Designing a minibinder against an isoprenyl transferase

The surface we are looking at belongs to an isoprenyl transferase from Actinomycetes, and it has two parts. One is a helical stretch presenting tryptophan, proline, glutamine, valine and alanine. The other is a loop running into a helix, where an exposed tryptophan sits among positively charged arginines. An 88-residue minibinder covers both with its first two helices.

Here is the target sequence: MTSTARTAAPPPPVPAELLPRTVAVAMDGNGRWARARGLSRSEGHRAGAERLPELARAALEIGVRRLVVYGFSTENWRRSPQEVAALMRLSEQALGAQRERLHAMGVRVRWSGRPGRLWRGVVRELRATEELTRDNDRLTLDLCVNYGGQAELVDAMAAIARQAGAGVLRPEAVDEELLGRHLYQADGADVELFLRPSGEHRTSNFLLWQLAHAELVFLDVLWPDFERRHLWEAVRIYAERRRRREGVVPDLSSLPRSSTS

And here is the starting binder: DEEEEKVEETKDFIKFMAEQILEALEESEEDPELADELKEYLEYLGEVIDDNYHPEFEGIGDDLEEILEAYAAGNIEEAIEIVEKILD

Predicted starting complex, target first:
């Protein structure tokens, strides 16, 4: 890819105060993309894997501070053994291939999910990527691998219950802040914008707690075809909804327009 | 045919998961995280065998239970031997 391609689509003209700081993306549509082209599901997943560094680059351009991506769900274990194996192999390969690029962009990568059932090579690559990028601060990228929103809440509740049973925590102290601190990312802010390409209009067990107040944007583009302009479209939609919700009005204090009635 | 291909795909998956279990056992020190990791692998593999039933996989479920019992008893070498049987 040439340097001209990287500057072809300038960021949308959205006031900085209306840009989202925390964006979640469900990377959907790889299988459908491949089928439309007579390609295997594995080829679709491989094509989709290359979109993540480009998404991270686009997010950096507009000042996103946290990007949360849905990589492999707890429900995906129900796919055929062959497809699960292909996804595990691809995950291991993609993490190894992309780690240095993400690091060079100043991206801090964090893993959210359960280690159980993941192949040991995948866990090692996740840990290695976390360690390499630990001190980066331009963008935090939460990779949700073997992640489910219900599982995250169960894990938080189990931890809280153990603390209460040990006398470290009174049941009366349980509130929204305490539960939030027990999620996989204890400093996880509420998501402002949730984006799902591929034309499906649902969250699929993604970030059940964190999406409570998010704007939900659904696009028709399939994930392997996703480009920075699609993020711009989602951000424009977000900004318009935020403007309406908050009642943001330009400051025109020096010019009383209604005096001519 | 599709039935034979499905059985072979499941067999290959079982062997690959057994390799994950073997790697875990061979790297083992007494570690609470390792015990949980083995339990998760064994439970998942049992689910795969149940969901993809075939007479060829008969007895593997019992082998998985024996692996967990041997590990829990501290008998790592016995657990390894049982896993190696599945890989045959």
């Amino acid at each position: 890819m040439t340097s001209t391609a990287r500057t072809a689509a300038p960021p949308p003209p959205v006031p900085a105060e209306l840009l989202p700081r925390t964006v979640a993306v469900a990377m959907d549509g790889n299988g459908r993309w491949a089928r439309a082209r007579g390609l295997s599901r594995s080829e679709g997943h491989r094509a989709g894997a290359e979109r993540l560094p480009e998404l991270a680059r686009a997010a950096l351009e507009i000042g996103v501070r946290r990007l949360v991506v849905y990589g492999f769900s707890t429900e995906n274990w129900r796919r055929s053994p062959q497809e699960v194996a292909a996804l595990m192999r691809l995950s291991e390969q993609a993490l190894g291939a992309q780690r240095e690029r993400l690091h060079a962009m100043g991206v801090r990568v964090r893993w959210s999910g359960r280690p159980g059932r993941l192949w040991r090579g995948v866990v090692r690559e996740l840990r290695a990527t976390e360690e390499l990028t630990r001190d980066n601060d331009r963008l935090t990228l939460d990779l949700c691998v073997n992640y489910g929103g219900q599982a995250e809440l169960v894990d938080a509740m189990a931890a809280i219950a153990r603390q209460a049973g040990a006398g470290v925590l009174r049941p009366e102290a349980v509130d929204e802040e305490l539960l939030g601190r027990h999620l996989y990312q204890a400093d996880g802010a509420d998501v402002e914008l949730f984006l799902r390409p591929s034309g499906e209009h649902r969250t699929s067990n993604f970030l059940l707690w964190q999406l409570a107040h998010a704007e939900l944007v659904f696009l028709d583009v399939l994930w392997p075809d996703f480009e920075r302009r699609h993020l711009w479209e989602a951000v424009r939609i977000y900004a318009e909804r935020r403007r309406r919700r908050e009642g943001v009005v330009p400051d025109l204090s020096s010019l009383p327009r209604s005096s001519t009635s | 045919d599709e039935e034979e291909e499905k059985v072979e795909e499941t067999k290959d998956f079982i062997k690959f998961m057994a390799e994950q279990i073997l790697e875990a056992l061979e790297e083992s020190e007494e570690d609470p995280e390792l015990a949980d990791e083995l339990k998760e692998y064994l439970e998942y593999l049992g689910e795969v065998i149940d969901d993809n039933y075939h007479p060829e996989f008969e007895g593997i479920g019992d082998d998985l239970e024996e692996i967990l019992e041997a590990y829990a008893a501290g008998n790592i070498e016995e657990a390894i031997e049982i896993v190696e049987k599945i890989l045959d």

Every structure and binding effect we discuss, however plausible, is computed rather than measured.

At the start, the binder's first helix lays Phe13 against the target's Pro81, Val84 and Ala85, and Phe16 and Gln20 against its Trp119. The second helix brings Tyr41 to the target loop around Leu118, and Tyr44 to the target's Trp77 and Arg117. Binder glutamates pair with the target's Arg117, Arg120 and Arg124. Each round changes the best binder so far, which we call the parent sequence, and is compared with it.

We begin with T10V and M17E, both in the binder's first helix. Thr10 has no lasting contact with the target, and Met17 only grazes the target's Trp119. With these changes, the predicted affinity rises, and the variant becomes the parent sequence. Val10 still stays off the target, but Glu17 hydrogen-bonds to Trp119. The binder's Tyr41 also settles against the target's Leu118, while its Glu23 loses a salt bridge to Arg120. A carboxylate is a good partner for the NH of a tryptophan ring, so Glu17 is the likelier cause, though the two changes are not tested apart.

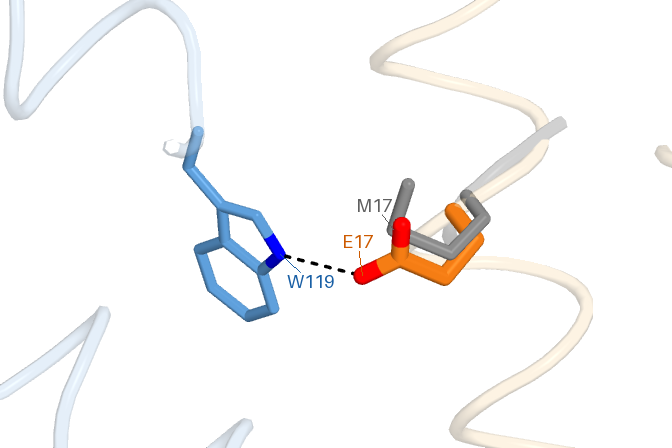
M17E beside the target's Trp119, with the old side chain in gray, the new one in orange and target residues in blue. Dashes in these pictures mark polar contacts in a single prediction; the text follows the consensus of the predictions, so the two can differ.

Next come E17D and E37R. Glu17 holds that hydrogen bond, while Glu37, in the binder's second helix, rests on the target's Pro115 and Gly116 and forms a salt bridge with Arg120. Set against the parent sequence, the variant is predicted to be far inferior, and we leave it. It has no reliable placement on the target, so there are no new contacts to read. Aspartate may be too short to reach Trp119, and Arg37 would bring positive charge up against Arg120. Either or both could be responsible.

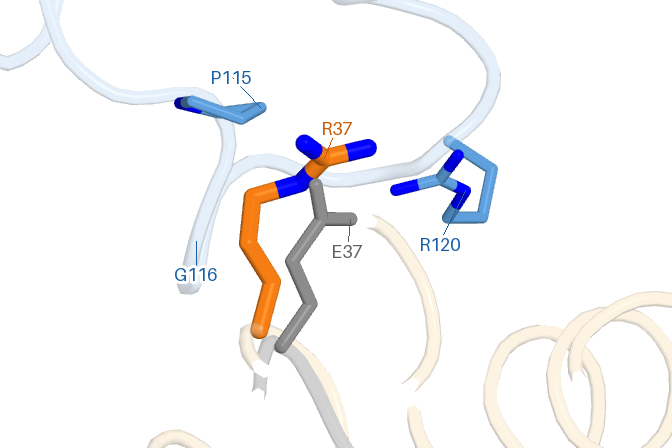
E37R near the target's Pro115, Gly116 and Arg120, with the variant laid onto the earlier design's pose.

Now take F13Q. The binder's Phe13 lies across the target's Pro81, Val84 and Ala85. Once the change is made, the modelled interaction is badly undermined, with no trustworthy bound arrangement, and Phe13 stays. Those target residues form a nonpolar patch that suits a broad aromatic ring. Glutamine probably covers it less well, and would bury a polar amide among side chains that cannot hydrogen-bond to it.

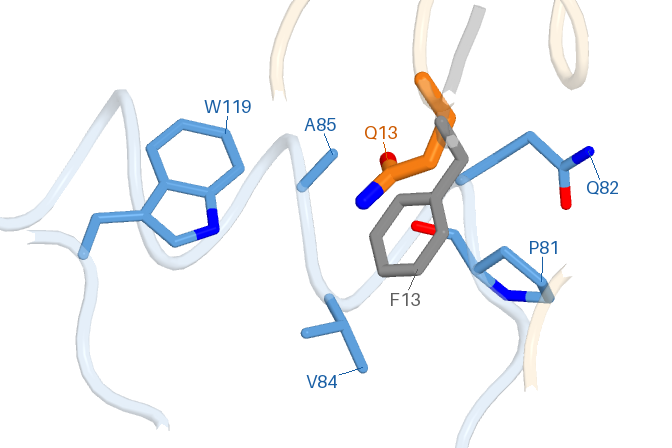
F13Q with the target's Pro81, Gln82, Val84, Ala85 and Trp119.

The following round combines F16L, E17A and Y41N. Phe16 touches the target's Ala85 and Trp119, and Glu17 bonds to Trp119. Tyr41 lies against the target's Arg117, Leu118 and Arg120, hydrogen-bonding to the Leu118 backbone and to Arg120. Carrying these changes, the computed complex appears less stable, so the parent sequence stands. Leu16 keeps only Trp119, Ala17 loses hold of the target, and Asn41 trades the tyrosine's contacts for a hydrogen bond to the Arg117 backbone. Elsewhere, the binder's Tyr44 gains a bond to the target's Trp77 backbone, and Phe13 slips off Val84. The losses at 17 and 41 are plausible causes, but we cannot divide the blame.

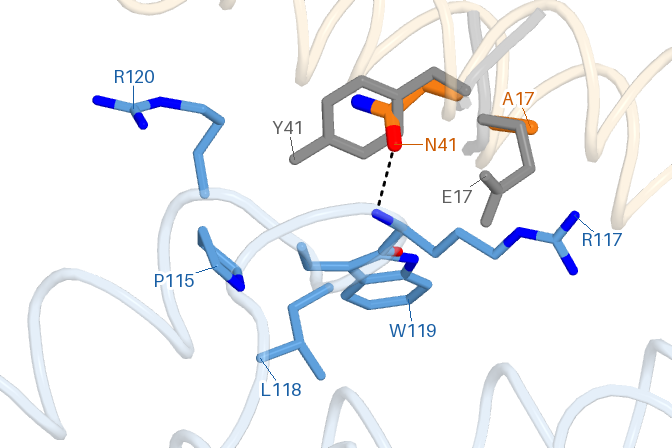
Y41N and E17A with the target's Pro115, Arg117, Leu118, Trp119 and Arg120.

Y41H then alters that tyrosine alone, with its contacts running from the target's Arg117 to Arg120. One would expect this variant to bind far more weakly than the parent sequence, and it is dropped. His41 still touches Arg117 and bonds to the Leu118 backbone, but it no longer nestles against Leu118 or engages Arg120. The binder's Phe16 picks up the target's Arg89, evidently without making up the difference. The smaller ring seems unable to span the loop as tyrosine does.

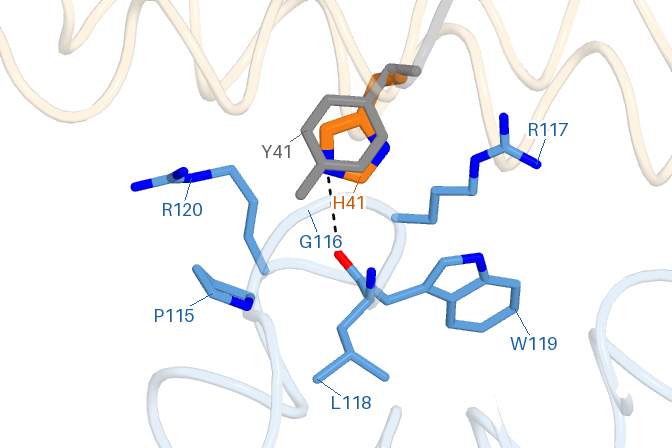
Y41H with the target's Pro115, Gly116, Arg117, Leu118, Trp119 and Arg120.

We move to N52Y, in a binder loop where Asn52 only brushes the target's Pro81. Here the binder ends up binding far worse in the prediction, and we keep the asparagine. The variant finds no dependable position on the target. So slight an original contact does not explain so large a drop.

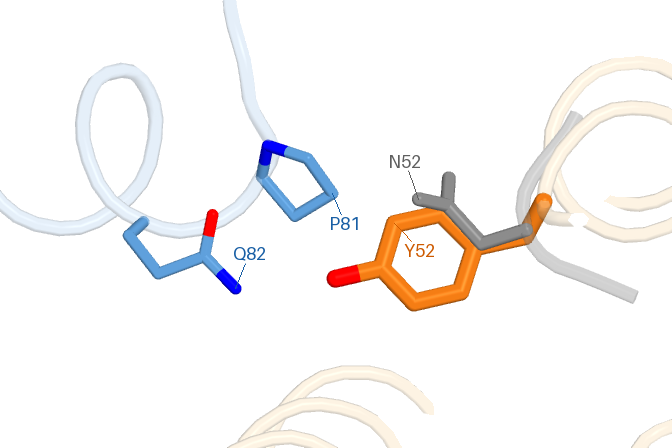
N52Y near the target's Pro81 and Gln82, with the variant laid onto the earlier design's pose.

E23D and D36E alter length while keeping charge. Glu23, in the binder's first helix, leans on the target's Arg120 and makes a salt bridge to Arg124, while Asp36, in the second helix, has no regular target partner. With this pair, the predicted affinity falls steeply, and neither change is kept. No credible complex emerges. Aspartate at 23 may fall short of Arg124, and it also favors a helix less than glutamate does, but we cannot rule out a part for D36E.

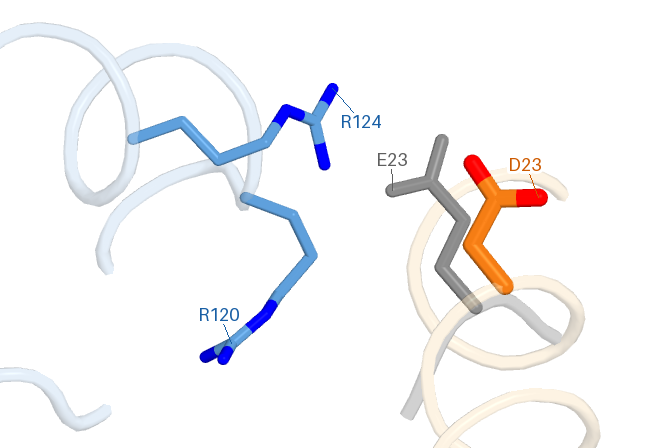
E23D near the target's Arg120 and Arg124, with the variant laid onto the earlier design's pose.

Now consider E23W with Y41F. Glu23 meets the target's Arg120 and Arg124, and Tyr41 hydrogen-bonds to its Leu118 backbone and Arg120. Compared with the parent sequence, the variant's computed binding is much poorer, and it is set aside. Its placement on the target is too uncertain to inspect. Tryptophan removes the charge that pairs with Arg124, and phenylalanine removes the hydroxyl that lets the side chain at 41 form hydrogen bonds. Both could matter, and this round does not separate them.

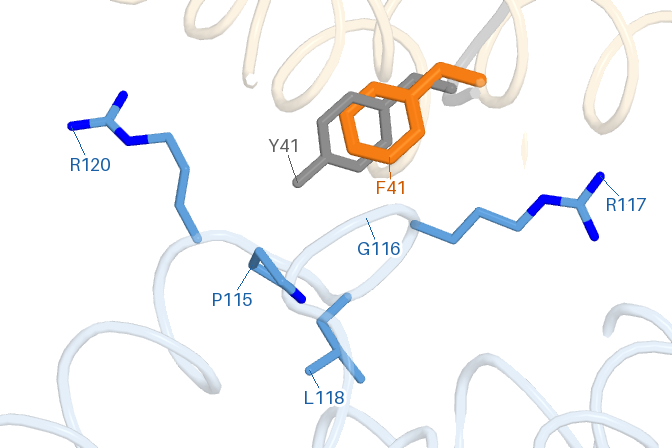
Y41F with the target's Pro115, Gly116, Arg117, Leu118 and Arg120.

E37Q returns to the binder glutamate that rests on the target's Pro115 and Gly116 and pairs with Arg120. Once it is made, the predicted interaction is severely weakened, with no convincing docked structure, so Glu37 remains. Glutamine has nearly the same size and shape but no charge. That points to the salt bridge as the important feature, and it fits the earlier result for the variant containing Arg37.

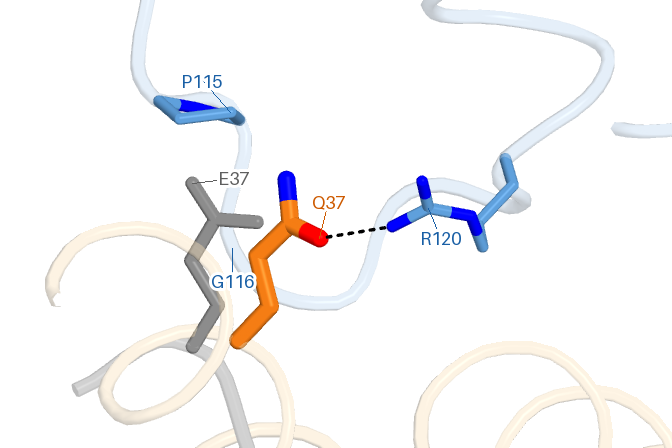
E37Q with the target's Pro115, Gly116 and Arg120.

D31N also swaps an acid for its amide, this time in a binder loop where Asp31 makes no sustained contact with the target. Carrying D31N, the modelled complex appears more stable, and this becomes the parent sequence. Asn31 does not engage the target either, so the contacts do not explain the gain. An effect on the binder's own loop is possible, but that is a guess.

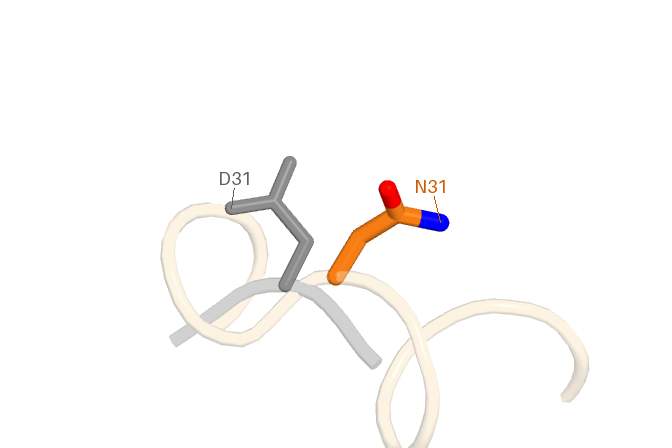
D31N, with no target residue close enough to be drawn.

Then we have E9M, F16L and A24V, all along the binder's first helix. Glu9 touches the target's Gln82, Phe16 touches Ala85 and Trp119, and Ala24 at this stage has no firm contact. One would expect this variant to bind more tightly, and all three changes go into the parent sequence. Met9 keeps Gln82, Leu16 keeps Trp119, and Val24 now reaches the target's Arg120. The binder's Tyr41 gains contact with the target's Gly116 and stops lying against Arg120, though their hydrogen bond survives. Valine may help by covering the nonpolar stem of that arginine, but no change can take the credit alone. Since F16L also appears in an earlier losing variant, we can say only that leucine is acceptable in this company.

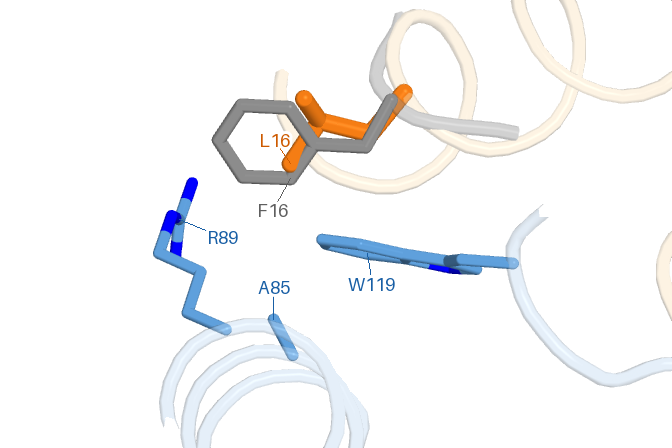
F16L with the target's Ala85, Arg89 and Trp119.

N52Y now comes up again, on the updated parent sequence, where Asn52 still just skims the target's Pro81. This time the binder is predicted to bind about as well as before, and the change is not adopted. Tyr52 lies against Pro81, as aromatic rings often do with proline, but the contact brings no evident benefit. The contrast with the earlier round suggests that the effect depends on the rest of the binder, or that the earlier prediction is fragile.

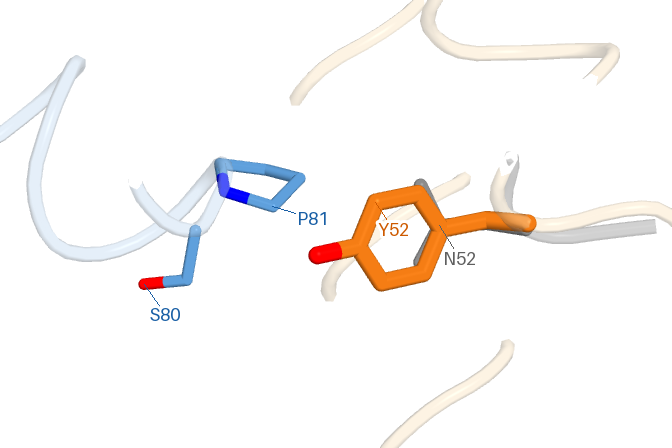
N52Y with the target's Ser80 and Pro81.

V7A and A72E fall in the binder's first and third helices, and neither original residue keeps in touch with the target. With these changes, the computed affinity stays about where it is, and the parent sequence is retained. Ala7 and Glu72 also remain clear of the target, which probably accounts for the lack of effect.

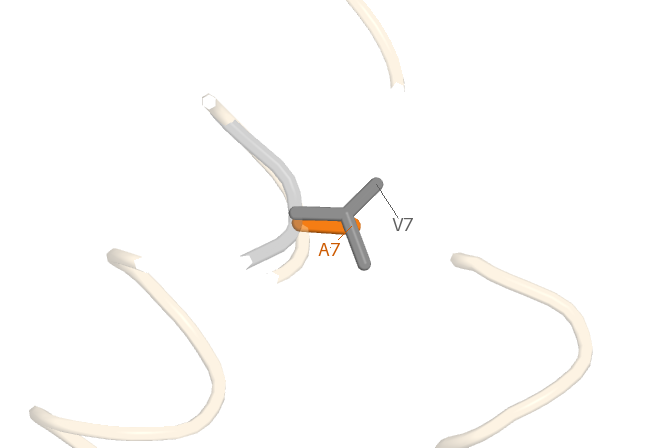
V7A, with no target residue close enough to be drawn.

D1S changes the binder's first residue, which has no stable target contact. Set against the parent sequence, the variant is essentially indistinguishable in predicted binding, and Asp1 stays. Ser1 finds no partner either, as we might suppose for a chain end outside the interface.

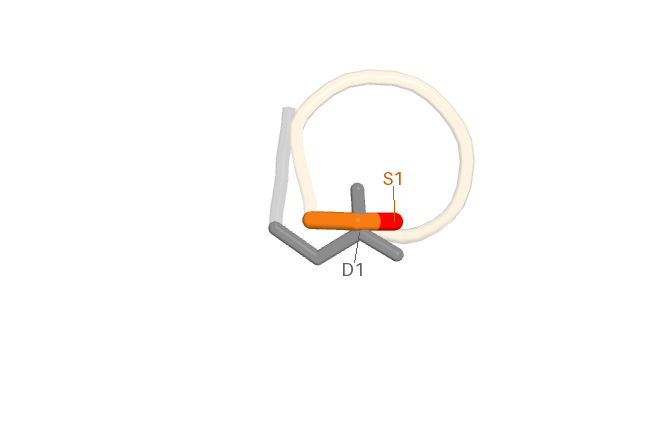
D1S, with no target residue close enough to be drawn.

The best design overall therefore carries E9M, T10V, F16L, M17E, A24V and D31N. It is predicted to bind far better than the starting binder, and its interface is modelled with confidence.

Here is its sequence: DEEEEKVEMVKDFIKLEAEQILEVLEESEENPELADELKEYLEYLGEVIDDNYHPEFEGIGDDLEEILEAYAAGNIEEAIEIVEKILD

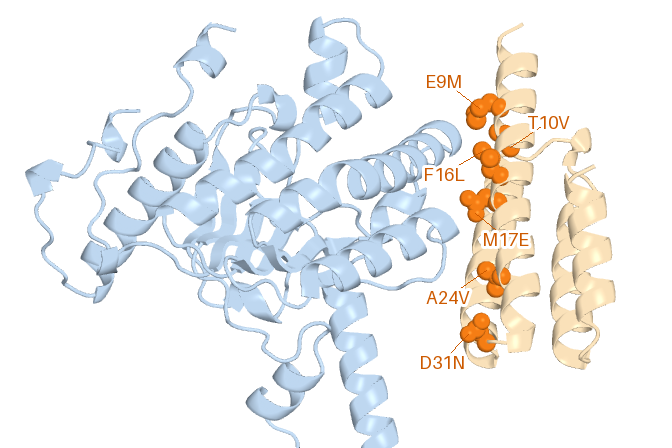
The whole final complex, with the target in pale blue, the binder in pale orange and the side chains that differ from the start as orange spheres.

So what does this target want from a binder? The predictions most clearly favor a large nonpolar ring at binder position 13 over the target's Pro81, Val84 and Ala85, a tyrosine at 41 along the loop around Leu118, and a negative charge at 37 facing Arg120. With less certainty, because the changes come in groups, they favor full-length glutamates at 17 for Trp119 and at 23 for Arg124, and nonpolar side chains at 9, 16 and 24 against Gln82, Trp119 and Arg120. They also prefer asparagine to aspartate at 31, for reasons we cannot see. The binder's Gln20, Glu27, Glu40, Tyr44 and Glu47 complete the interface, but are never varied.

The predictions argue against putting a polar side chain on the nonpolar patch, shrinking the tyrosine at 41, and neutralizing or reversing the charge at 37. They also counsel caution about shortening the glutamates at 17 and 23 or adding bulk at 52. On this surface, even a modest substitution can be costly when it takes away the reach or charge that a particular target residue seems to need.